# Mutating a minibinder against a halobacterial nuclear transport factor 2 family protein

The target was a nuclear transport factor 2 family protein from Halobacteria, possibly a single domain of it.

Target sequence: MSGSLEERLTRLEYREEIRELRATYCYRTDRRDWDGYAALFTEDAHLDFGPVGEFDGWEEIRGFAEHVVGANHPFLSHMLHNPIIDVDVEAGTATGQWYFEVPCTFEDGSAGWIQGTYDDEYVREDGEWLFASIVADFNYFADYEEGWADVVADR

Starting minibinder: SPPPSRKSLQIIPQIHSNFSYSLEKGDKREDVQEKALEASAQLFVQIGLNMNVLRELAKMYQEVFGEDISLEEFERKVREVLAR

Modelled complex:
């Protein structure tokens, strides 16, 4: 269904709402609001964080946020960049690609960065955009002193 | 495919925390062990079969499960997972 003017405006508005959803994810994580973090997901949402783990549904997603992310990072600040967001207005679904860059501390007292990409799926439920899935792909967990000098591109 | 992660020693505490929490909440030990080997295999490949990372993963495994496993035996288990 190609867009009337109203459909095109709706698509733009939905893109902005999705940007805000993703920003809210970052703030709730960084502020350790684990219940508010979990509320951003559909009931059956799926998280794939590679070797860190996979998590399904609100209970596991909240557990990941509190007991894996929060427990290992006394401080973190999610900085997201370069979104590509595609909205299907009629279906009420969307996808997003993001770079993330997270200055943080680690439990051993060191500082550094977590960097990679998110591949998101979103769905609109009851007038709100929610995450249906997130696939995180980490490029590095880099200590400040060593950085990411040894990271190489896939050949 | 995404670039391999090479200096991911700081990811290992997150892996540790995930599996320690799984045991604490009552997941079956054998199932958690299998998932930990799978995660170790995935990370080992992603970072180019780096033995320093494998050594740290073995330490994580010993800590989570209370097992005294040699690096040689741990490597064997990880490579068995990769061969599937």
């Amino acid at each position: 269904m190609s867009g009337s003017l109203e459909e095109r405006l709706t698509r733009l508005e939905y893109r902005e709402e999705i940007r805000e959803l993703r920003a809210t994810y970052c703030y709730r994580t960084d502020r350790r609001d684990w219940d508010g973090y979990a509320a951003l997901f559909t009931e059956d949402a799926h998280l794939d964080f590679g070797p860190v783990g996979e998590f399904d549904g609100w209970e596991e997603i909240r557990g990941f946020a509190e007991h894996v992310v929060g427990a290992n990072h006394p401080f973190l600040s999610h900085m997201l960049h370069n979104p590509i967001i595609d909205v299907d207005v009629e279906a009420g679904t969307a996808t997003g690609q993001w770079y993330f860059e997270v200055p943080c501390t680690f439990e051993d007292g060191s500082a550094g960065w977590i960097q990679g990409t998110y591949d998101d799926e979103y769905v609109r439920e009851d007038g709100e955009w929610l995450f249906a899935s997130i696939v995180a792909d980490f490029n590095y967990f880099a200590d400040y002193e060593e950085g990411w000098a040894d990271v190489v591109a896939d050949r | 495919s995404p670039p391999p992660s090479r200096k991911s020693l700081q990811i290992i505490p997150q892996i540790h925390s995930n599996f320690s929490y799984s045991l604490e909440k009552g997941d079956k030990r054998e199932d958690v062990q299998e998932k930990a080997l799978e995660a170790s295999a995935q990370l080992f490949v992603q970072i180019g079969l780096n033995m320093n990372v494998l050594r740290e993963l073995a330490k994580m495994y010993q800590e989570v499960f209370g097992e005294d496993i040699s690096l040689e035996e741990f490597e064997r288990k990880v490579r068995e997972v990769l061969a599937r």

All structures and effects described here are a structural model's predictions, unverified by measurement.

## Mutant 1

Arg6→Tyr and Gln14→Arg changed the binder's first helix, and Gln42→Tyr its second. Arg6 had no steady contact, while Gln42 lay against target Gly50 and Pro51. Gln14 touched target Val52, Val68, Asn72 and Phe141 and hydrogen-bonded to His73.

Predicted binding was essentially unchanged, so the starting design stayed. Tyr6 reached target Glu146, but Arg14 lost Asn72 and Tyr42 lost Gly50, perhaps offsetting that gain.

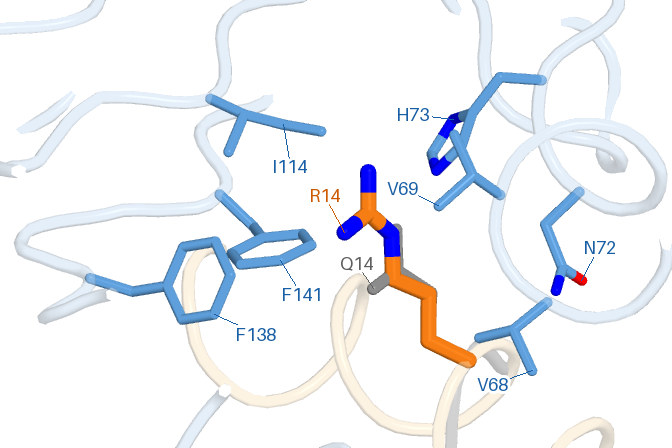
Gln14→Arg near target Val68, His73 and Phe141, with the old side chain gray, the new one orange and target residues blue. These views use one predicted model apiece and draw its polar contacts as dashes; the discussion ignores those that don't recur across predictions.

## Mutant 2

Pro2→Val altered a loop residue without steady contacts, while Ile15→Leu and Leu43→Val altered two that rested on target Pro51.

Together they were expected to hurt binding and were dropped. Leu15 and Val43 still met Pro51, but the binder shifted, and its Ile11 and Gln14 lost target Val52. Side-chain shape around the proline may help position the helices.

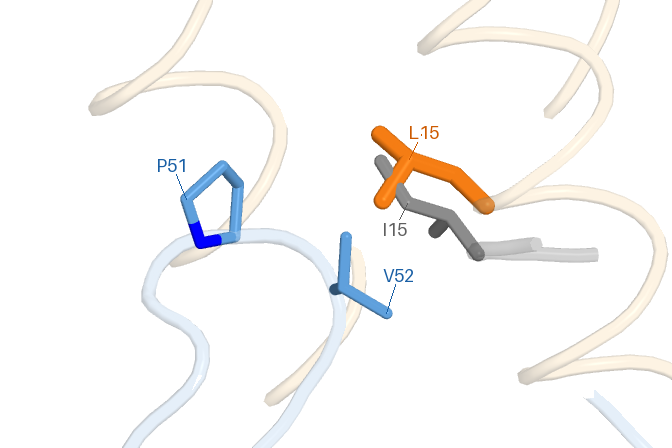
Ile15→Leu beside target Pro51 and Val52.

## Mutant 3

Asn18→Thr replaced a first-helix residue that hydrogen-bonded to the backbone of target Val52 and touched Phe55 and Val68.

Predicted binding improved, making this the best design so far. Thr18 kept the hydrogen bond and packed against Val52 and Phe55, while binder Lys25 gained a salt bridge to target Glu60. Threonine's pairing of hydroxyl and methyl probably suited a backbone site flanked by nonpolar side chains.

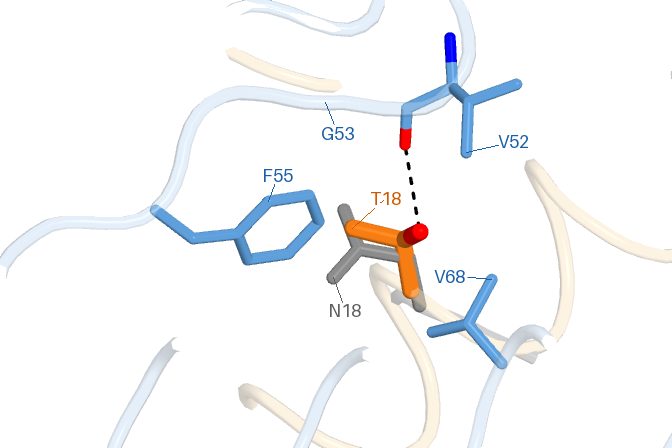
Asn18→Thr among target Val52, Phe55 and Val68.

## Mutant 4

Arg6→Ala, Thr18→Ser and Gln42→Ser shortened three side chains. Arg6 by now touched target Glu146 and formed a salt bridge with Asp143, Thr18 sat on Val52 and Phe55, and Gln42 on Gly50 and Pro51.

The combination was predicted to diminish binding sharply and was discarded. Ala6 met only target Ala142, Ser18 kept its hydrogen bond without the packing, and Ser42 had no steady partner. Lost packing was a likely cause, though no single mutation could be blamed.

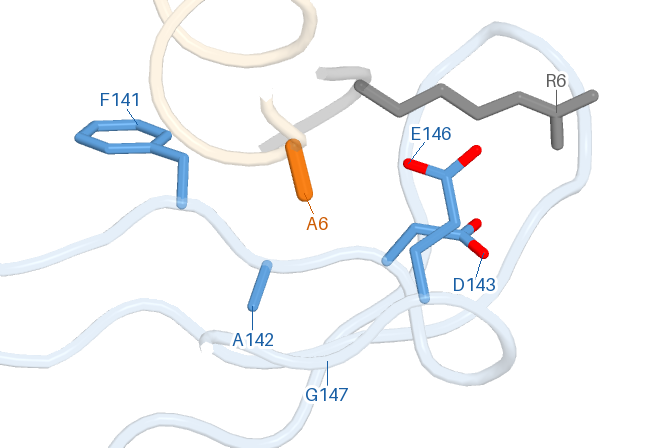
Arg6→Ala near target Ala142, Asp143 and Glu146.

## Mutant 5

This mutant combined Pro13→Lys, Ala39→Gly and Lys77→Arg. Pro13, in the first helix, grazed target Asn72; Ala39, in the second, touched Pro51; and Lys77, in the fourth, had no steady contact.

The set was expected to help, and all three were carried forward. The new residues barely met the target, although binder Arg6 gained target Phe106, Ser110 and Phe141. Removing a proline may have regularized the helix, but the contacts offered no clear explanation.

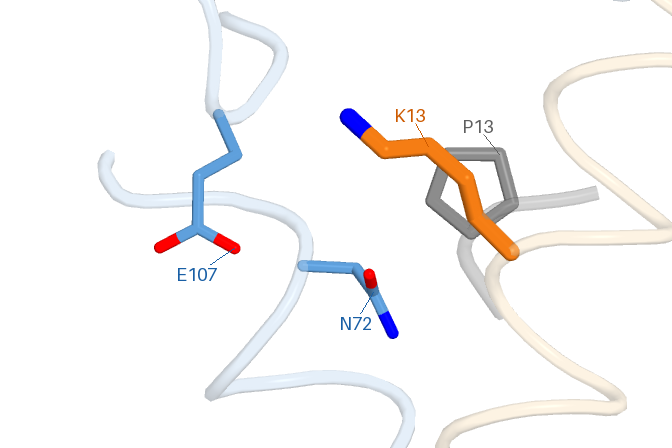
Pro13→Lys near target Asn72 and Glu107.

## Mutant 6

Ile15→Ser put a small polar residue where isoleucine had packed against target Pro51.

Predicted binding was reduced, so Ile15 stayed. Ser15 hydrogen-bonded to the proline's backbone, but binder Gln42 lost its contact there. The bond apparently could not replace nonpolar cover for the ring.

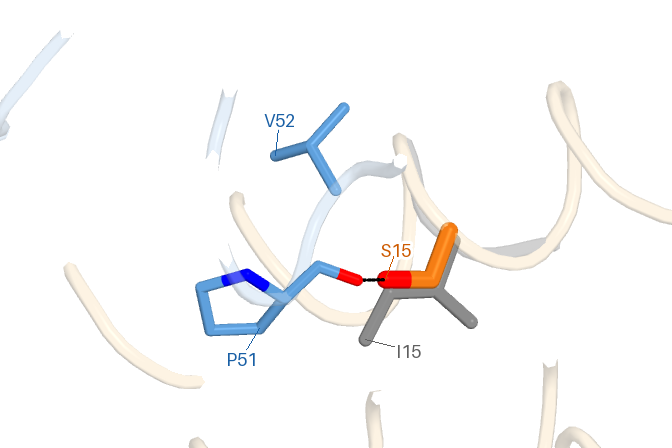
Ile15→Ser next to target Pro51 and Val52.

## Mutant 7

Leu43→Met changed a second-helix residue that also leaned on target Pro51.

The mutation was expected to hurt and was not kept. Met43 still reached the proline, but binder Gln46 no longer did, and Arg6 lost target Ala142. The more flexible chain may have supported this patch less well.

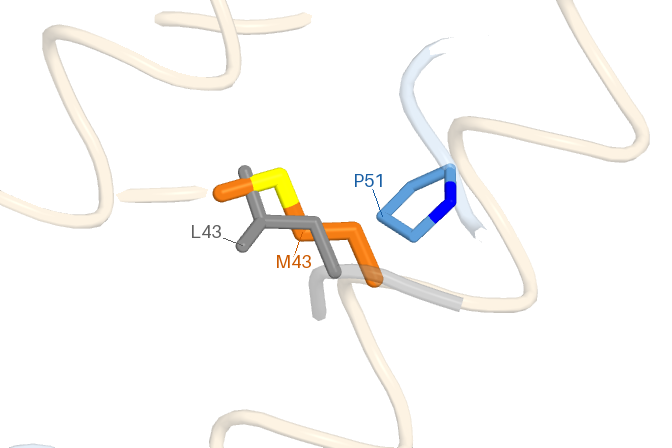
Leu43→Met facing target Pro51.

## Mutant 8

Gln14→Met removed an amide that hydrogen-bonded to target His73 amid Val52, Val68 and Phe141.

This was predicted to boost binding and became the best design so far. Met14 packed against all four, probably suiting their largely nonpolar surroundings better. Binder Gln10 took up hydrogen bonds to target His73 and the Asn72 backbone, and Ser5 gained one to Asp154.

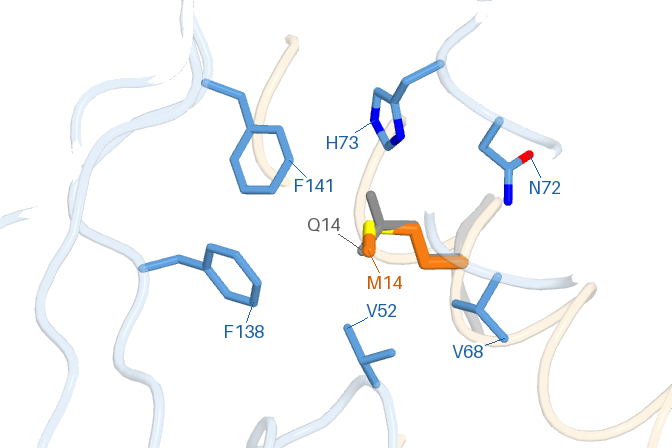
Gln14→Met among target Val52, Val68, His73 and Phe141.

## Mutant 9

Leu43→Ile exchanged the leucine on target Pro51 for its isomer.

Predicted binding fell, and leucine was retained. Ile43 still touched Pro51, so the contacts did not explain the loss. As with methionine, nonpolar character alone was insufficient, suggesting that leucine's shape mattered.

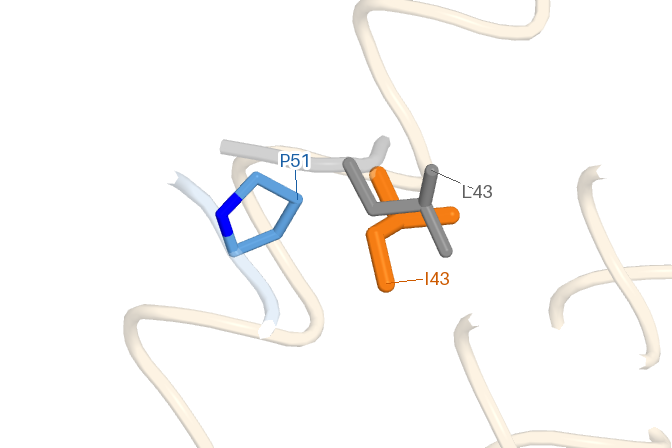
Leu43→Ile against target Pro51.

## Mutant 10

Arg6→Leu, Ile15→Met and Ser22→Ala all lay in the first helix. Arg6 touched target Phe106 and Phe141, with salt bridges to Asp108 and Asp143 and a hydrogen bond to Ser110. Ile15 rested on Pro51, and Ser22 had no steady contact.

Predicted binding improved, and all three joined the best design so far. Leu6 gave up the polar links and packed on target Phe106, Phe141, Ala142 and Asp143. Met15 kept Pro51, and Ala22 stayed clear of the target. Nonpolar packing and alanine's preference for helices might both have contributed.

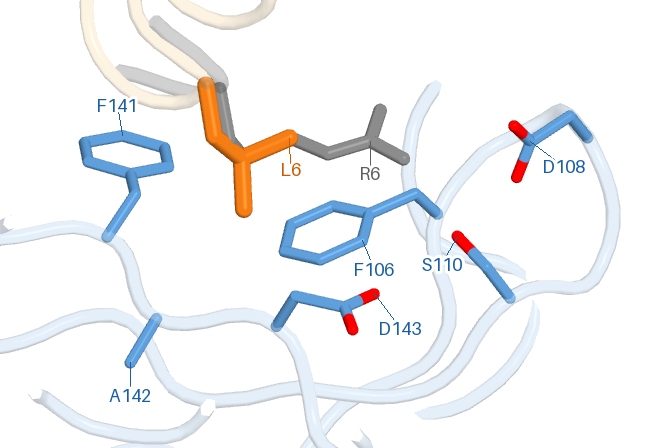
Arg6→Leu near target Phe106, Asp108, Phe141 and Asp143.

## Mutant 11

Gln10→Pro, Lys13→Gly and Tyr21→His came next. Gln10 lay on target Phe106 and Phe141, Lys13 brushed Asn72 and Glu107, and Tyr21 covered Gly63 and His67.

A large reduction in predicted binding ruled the set out. Pro10 kept only Phe106 and His21 only His67, while the binder shifted and its Leu6 lost both phenylalanines. Proline and glycine tend to destabilize helices and plausibly disturbed this one.

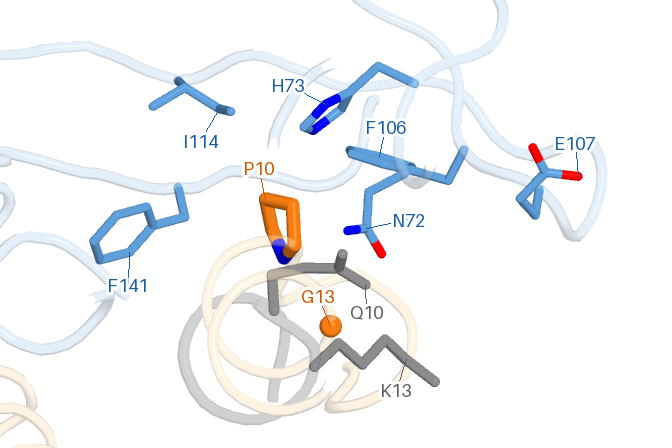
Gln10→Pro and Lys13→Gly near target Asn72, Phe106, Glu107 and Phe141.

## Mutant 12

Gln42→Leu made a second-helix contact with target Pro51 nonpolar.

Predicted binding hardly moved, and Gln42 stayed. Leu42 touched target Gly50 as well, but extra packing here seemed to matter little.

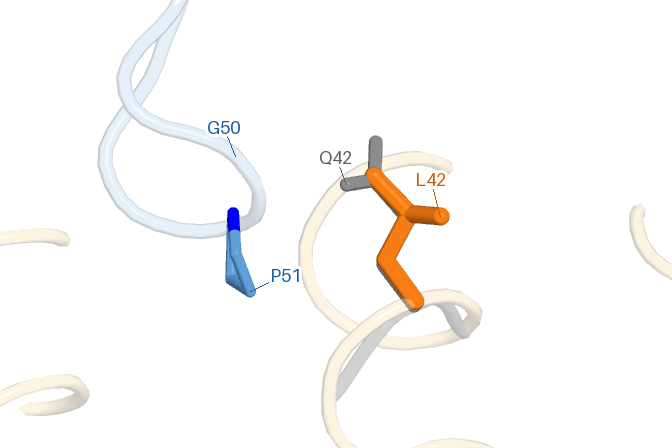
Gln42→Leu beside target Gly50 and Pro51.

## Mutant 13

Leu6→Phe, Met14→Lys and Lys25→His spanned the first helix. Leu6 sat on the target's Phe106 and Phe141 patch, Met14 touched Val52, Val68, Asn72, His73 and Phe141, and Lys25 paired with Glu60.

They were predicted to diminish binding and were set aside. Phe6 kept leucine's partners, Lys14 hydrogen-bonded to His73 but lost Asn72 and Phe141, and His25 lost the salt bridge. Thinner packing at position 14 may have contributed; charge alone was a doubtful explanation, since the mutant with Arg14 had been tolerated.

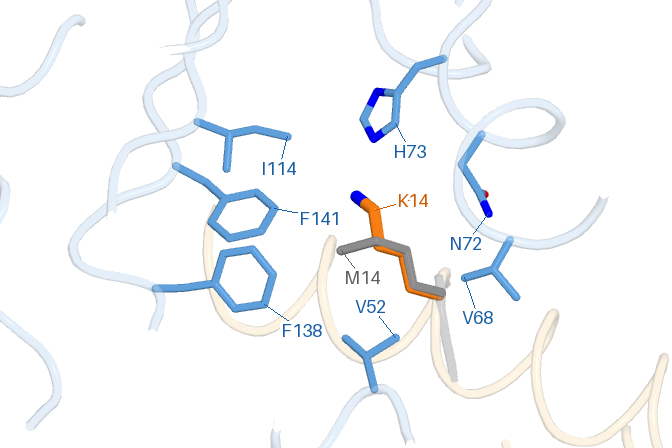
Met14→Lys among target Val52, Val68, His73 and Phe141.

## Mutant 14

Tyr21→Phe removed the hydroxyl from the ring lying on target Gly63 and His67.

Predicted binding was about the same, so Tyr21 remained. Phe21 kept both contacts, suggesting that the ring did the work.

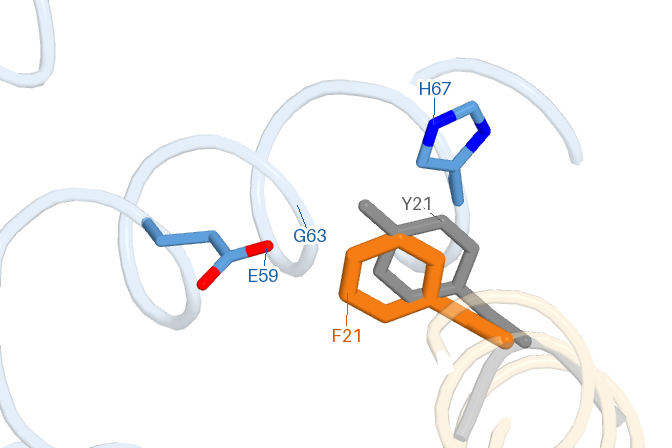
Tyr21→Phe over target Gly63 and His67.

## Mutant 15

Gln42→Arg, Gln46→Met and Ile47→Glu changed the second helix. Both glutamines touched target Pro51, and Ile47 skimmed Asp154.

The set was expected neither to help nor to hurt, and was not adopted. Arg42 formed salt bridges with target Asp48 and Glu54, and Met46 kept Pro51. However, Glu47 brought negative charge near Asp154, and binder Lys25 lost its bridge to Glu60, so gains and losses may have cancelled.

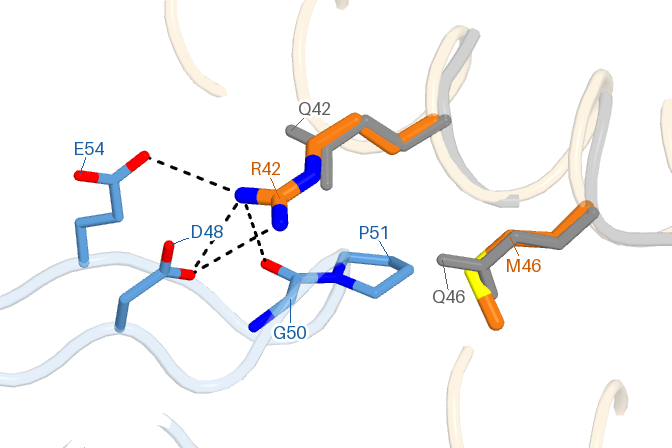
Gln42→Arg and Gln46→Met near target Asp48, Pro51 and Glu54.

## Mutant 16

Leu6→Phe, Lys7→Val and Gln10→Lys altered three residues touching target Phe141. Leu6 and Gln10 also met Phe106, while Lys7 hydrogen-bonded to the backbone of Phe138 and Asn139 and touched Asp154.

Predicted binding was reduced, and none was kept. Lys10 gained salt bridges to target Glu107 and Asp108, but Val7, packing on Tyr140 and Phe141, could not make lysine's hydrogen bonds. That loss was one possible cause, as was the bulkier Phe6, despite its unchanged partners.

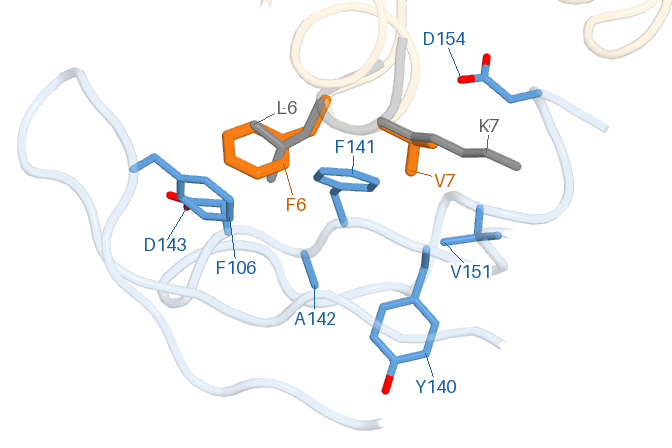
Leu6→Phe and Lys7→Val near target Phe106, Tyr140, Phe141 and Asp154.

## Mutant 17

Ile11→Arg placed a charge where the first helix packed against target Phe141.

This was expected to hurt, so Ile11 stayed. Arg11 additionally reached target Val52 and Phe138, but found no salt bridge. Burying an unpaired charge among nonpolar residues probably cost more than the added packing returned.

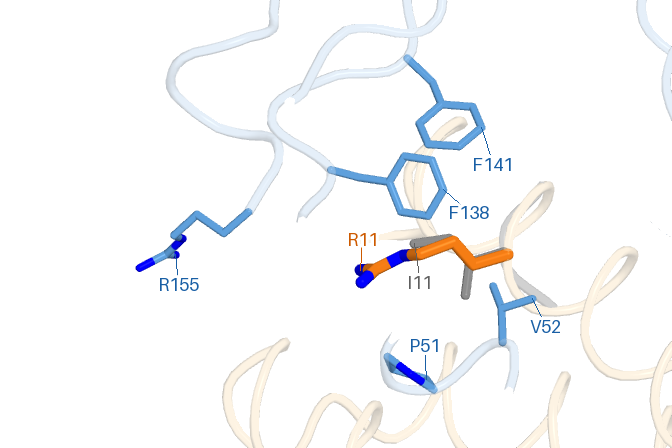
Ile11→Arg among target Val52, Phe138 and Phe141.

## Mutant 18

Gln42→Glu turned the amide beside target Pro51 into an acid.

Predicted binding was effectively unchanged, and glutamine was kept. Glu42 touched target Gly50 and Pro51, as leucine had, again suggesting a tolerant position.

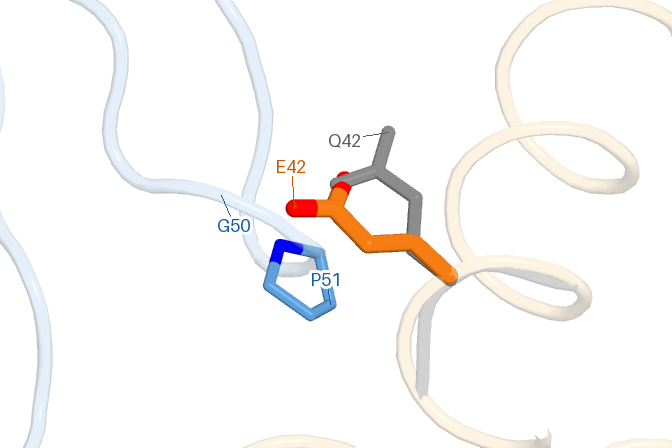
Gln42→Glu beside target Gly50 and Pro51.

## The final design

Mutant 10 was the best overall, with a confidently modelled interface and predicted binding far better than the start. It carried Arg6→Leu, Pro13→Lys, Gln14→Met, Ile15→Met, Asn18→Thr, Ser22→Ala, Ala39→Gly and Lys77→Arg.

Final sequence: SPPPSLKSLQIIKMMHSTFSYALEKGDKREDVQEKALEGSAQLFVQIGLNMNVLRELAKMYQEVFGEDISLEEFERRVREVLAR

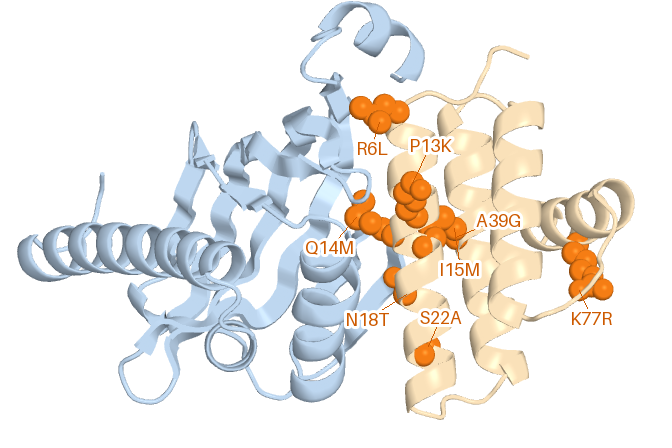
The final complex, with the target pale blue, the binder pale orange and side chains that differ from the start as orange spheres.

## What this target wants

The predictions favored an interface carried mainly by the binder's first helix. Single mutations supported methionine at 14, between target Val52, Val68 and Phe141; threonine at 18, bonding to the Val52 backbone; and nonpolar isoleucine at 11. Target Pro51 was best served by a nonpolar residue at binder position 15 and leucine at 43. A ring at 21, tyrosine or phenylalanine, suited target Gly63 and His67, while position 42 accepted varied larger side chains.

Evidence from combined mutations was less direct, but favored binder Leu6 and Gln10 on target Phe106 and Phe141, Lys7 at the Phe138 and Asn139 backbone, and Lys25 near Glu60.

The predictions argued against arginine at 11, serine at 15, methionine or isoleucine at 43 and, less certainly, shortening several contact residues or putting proline and glycine into the first helix. Close nonpolar packing with well-placed backbone hydrogen bonds was favored more consistently than added salt bridges.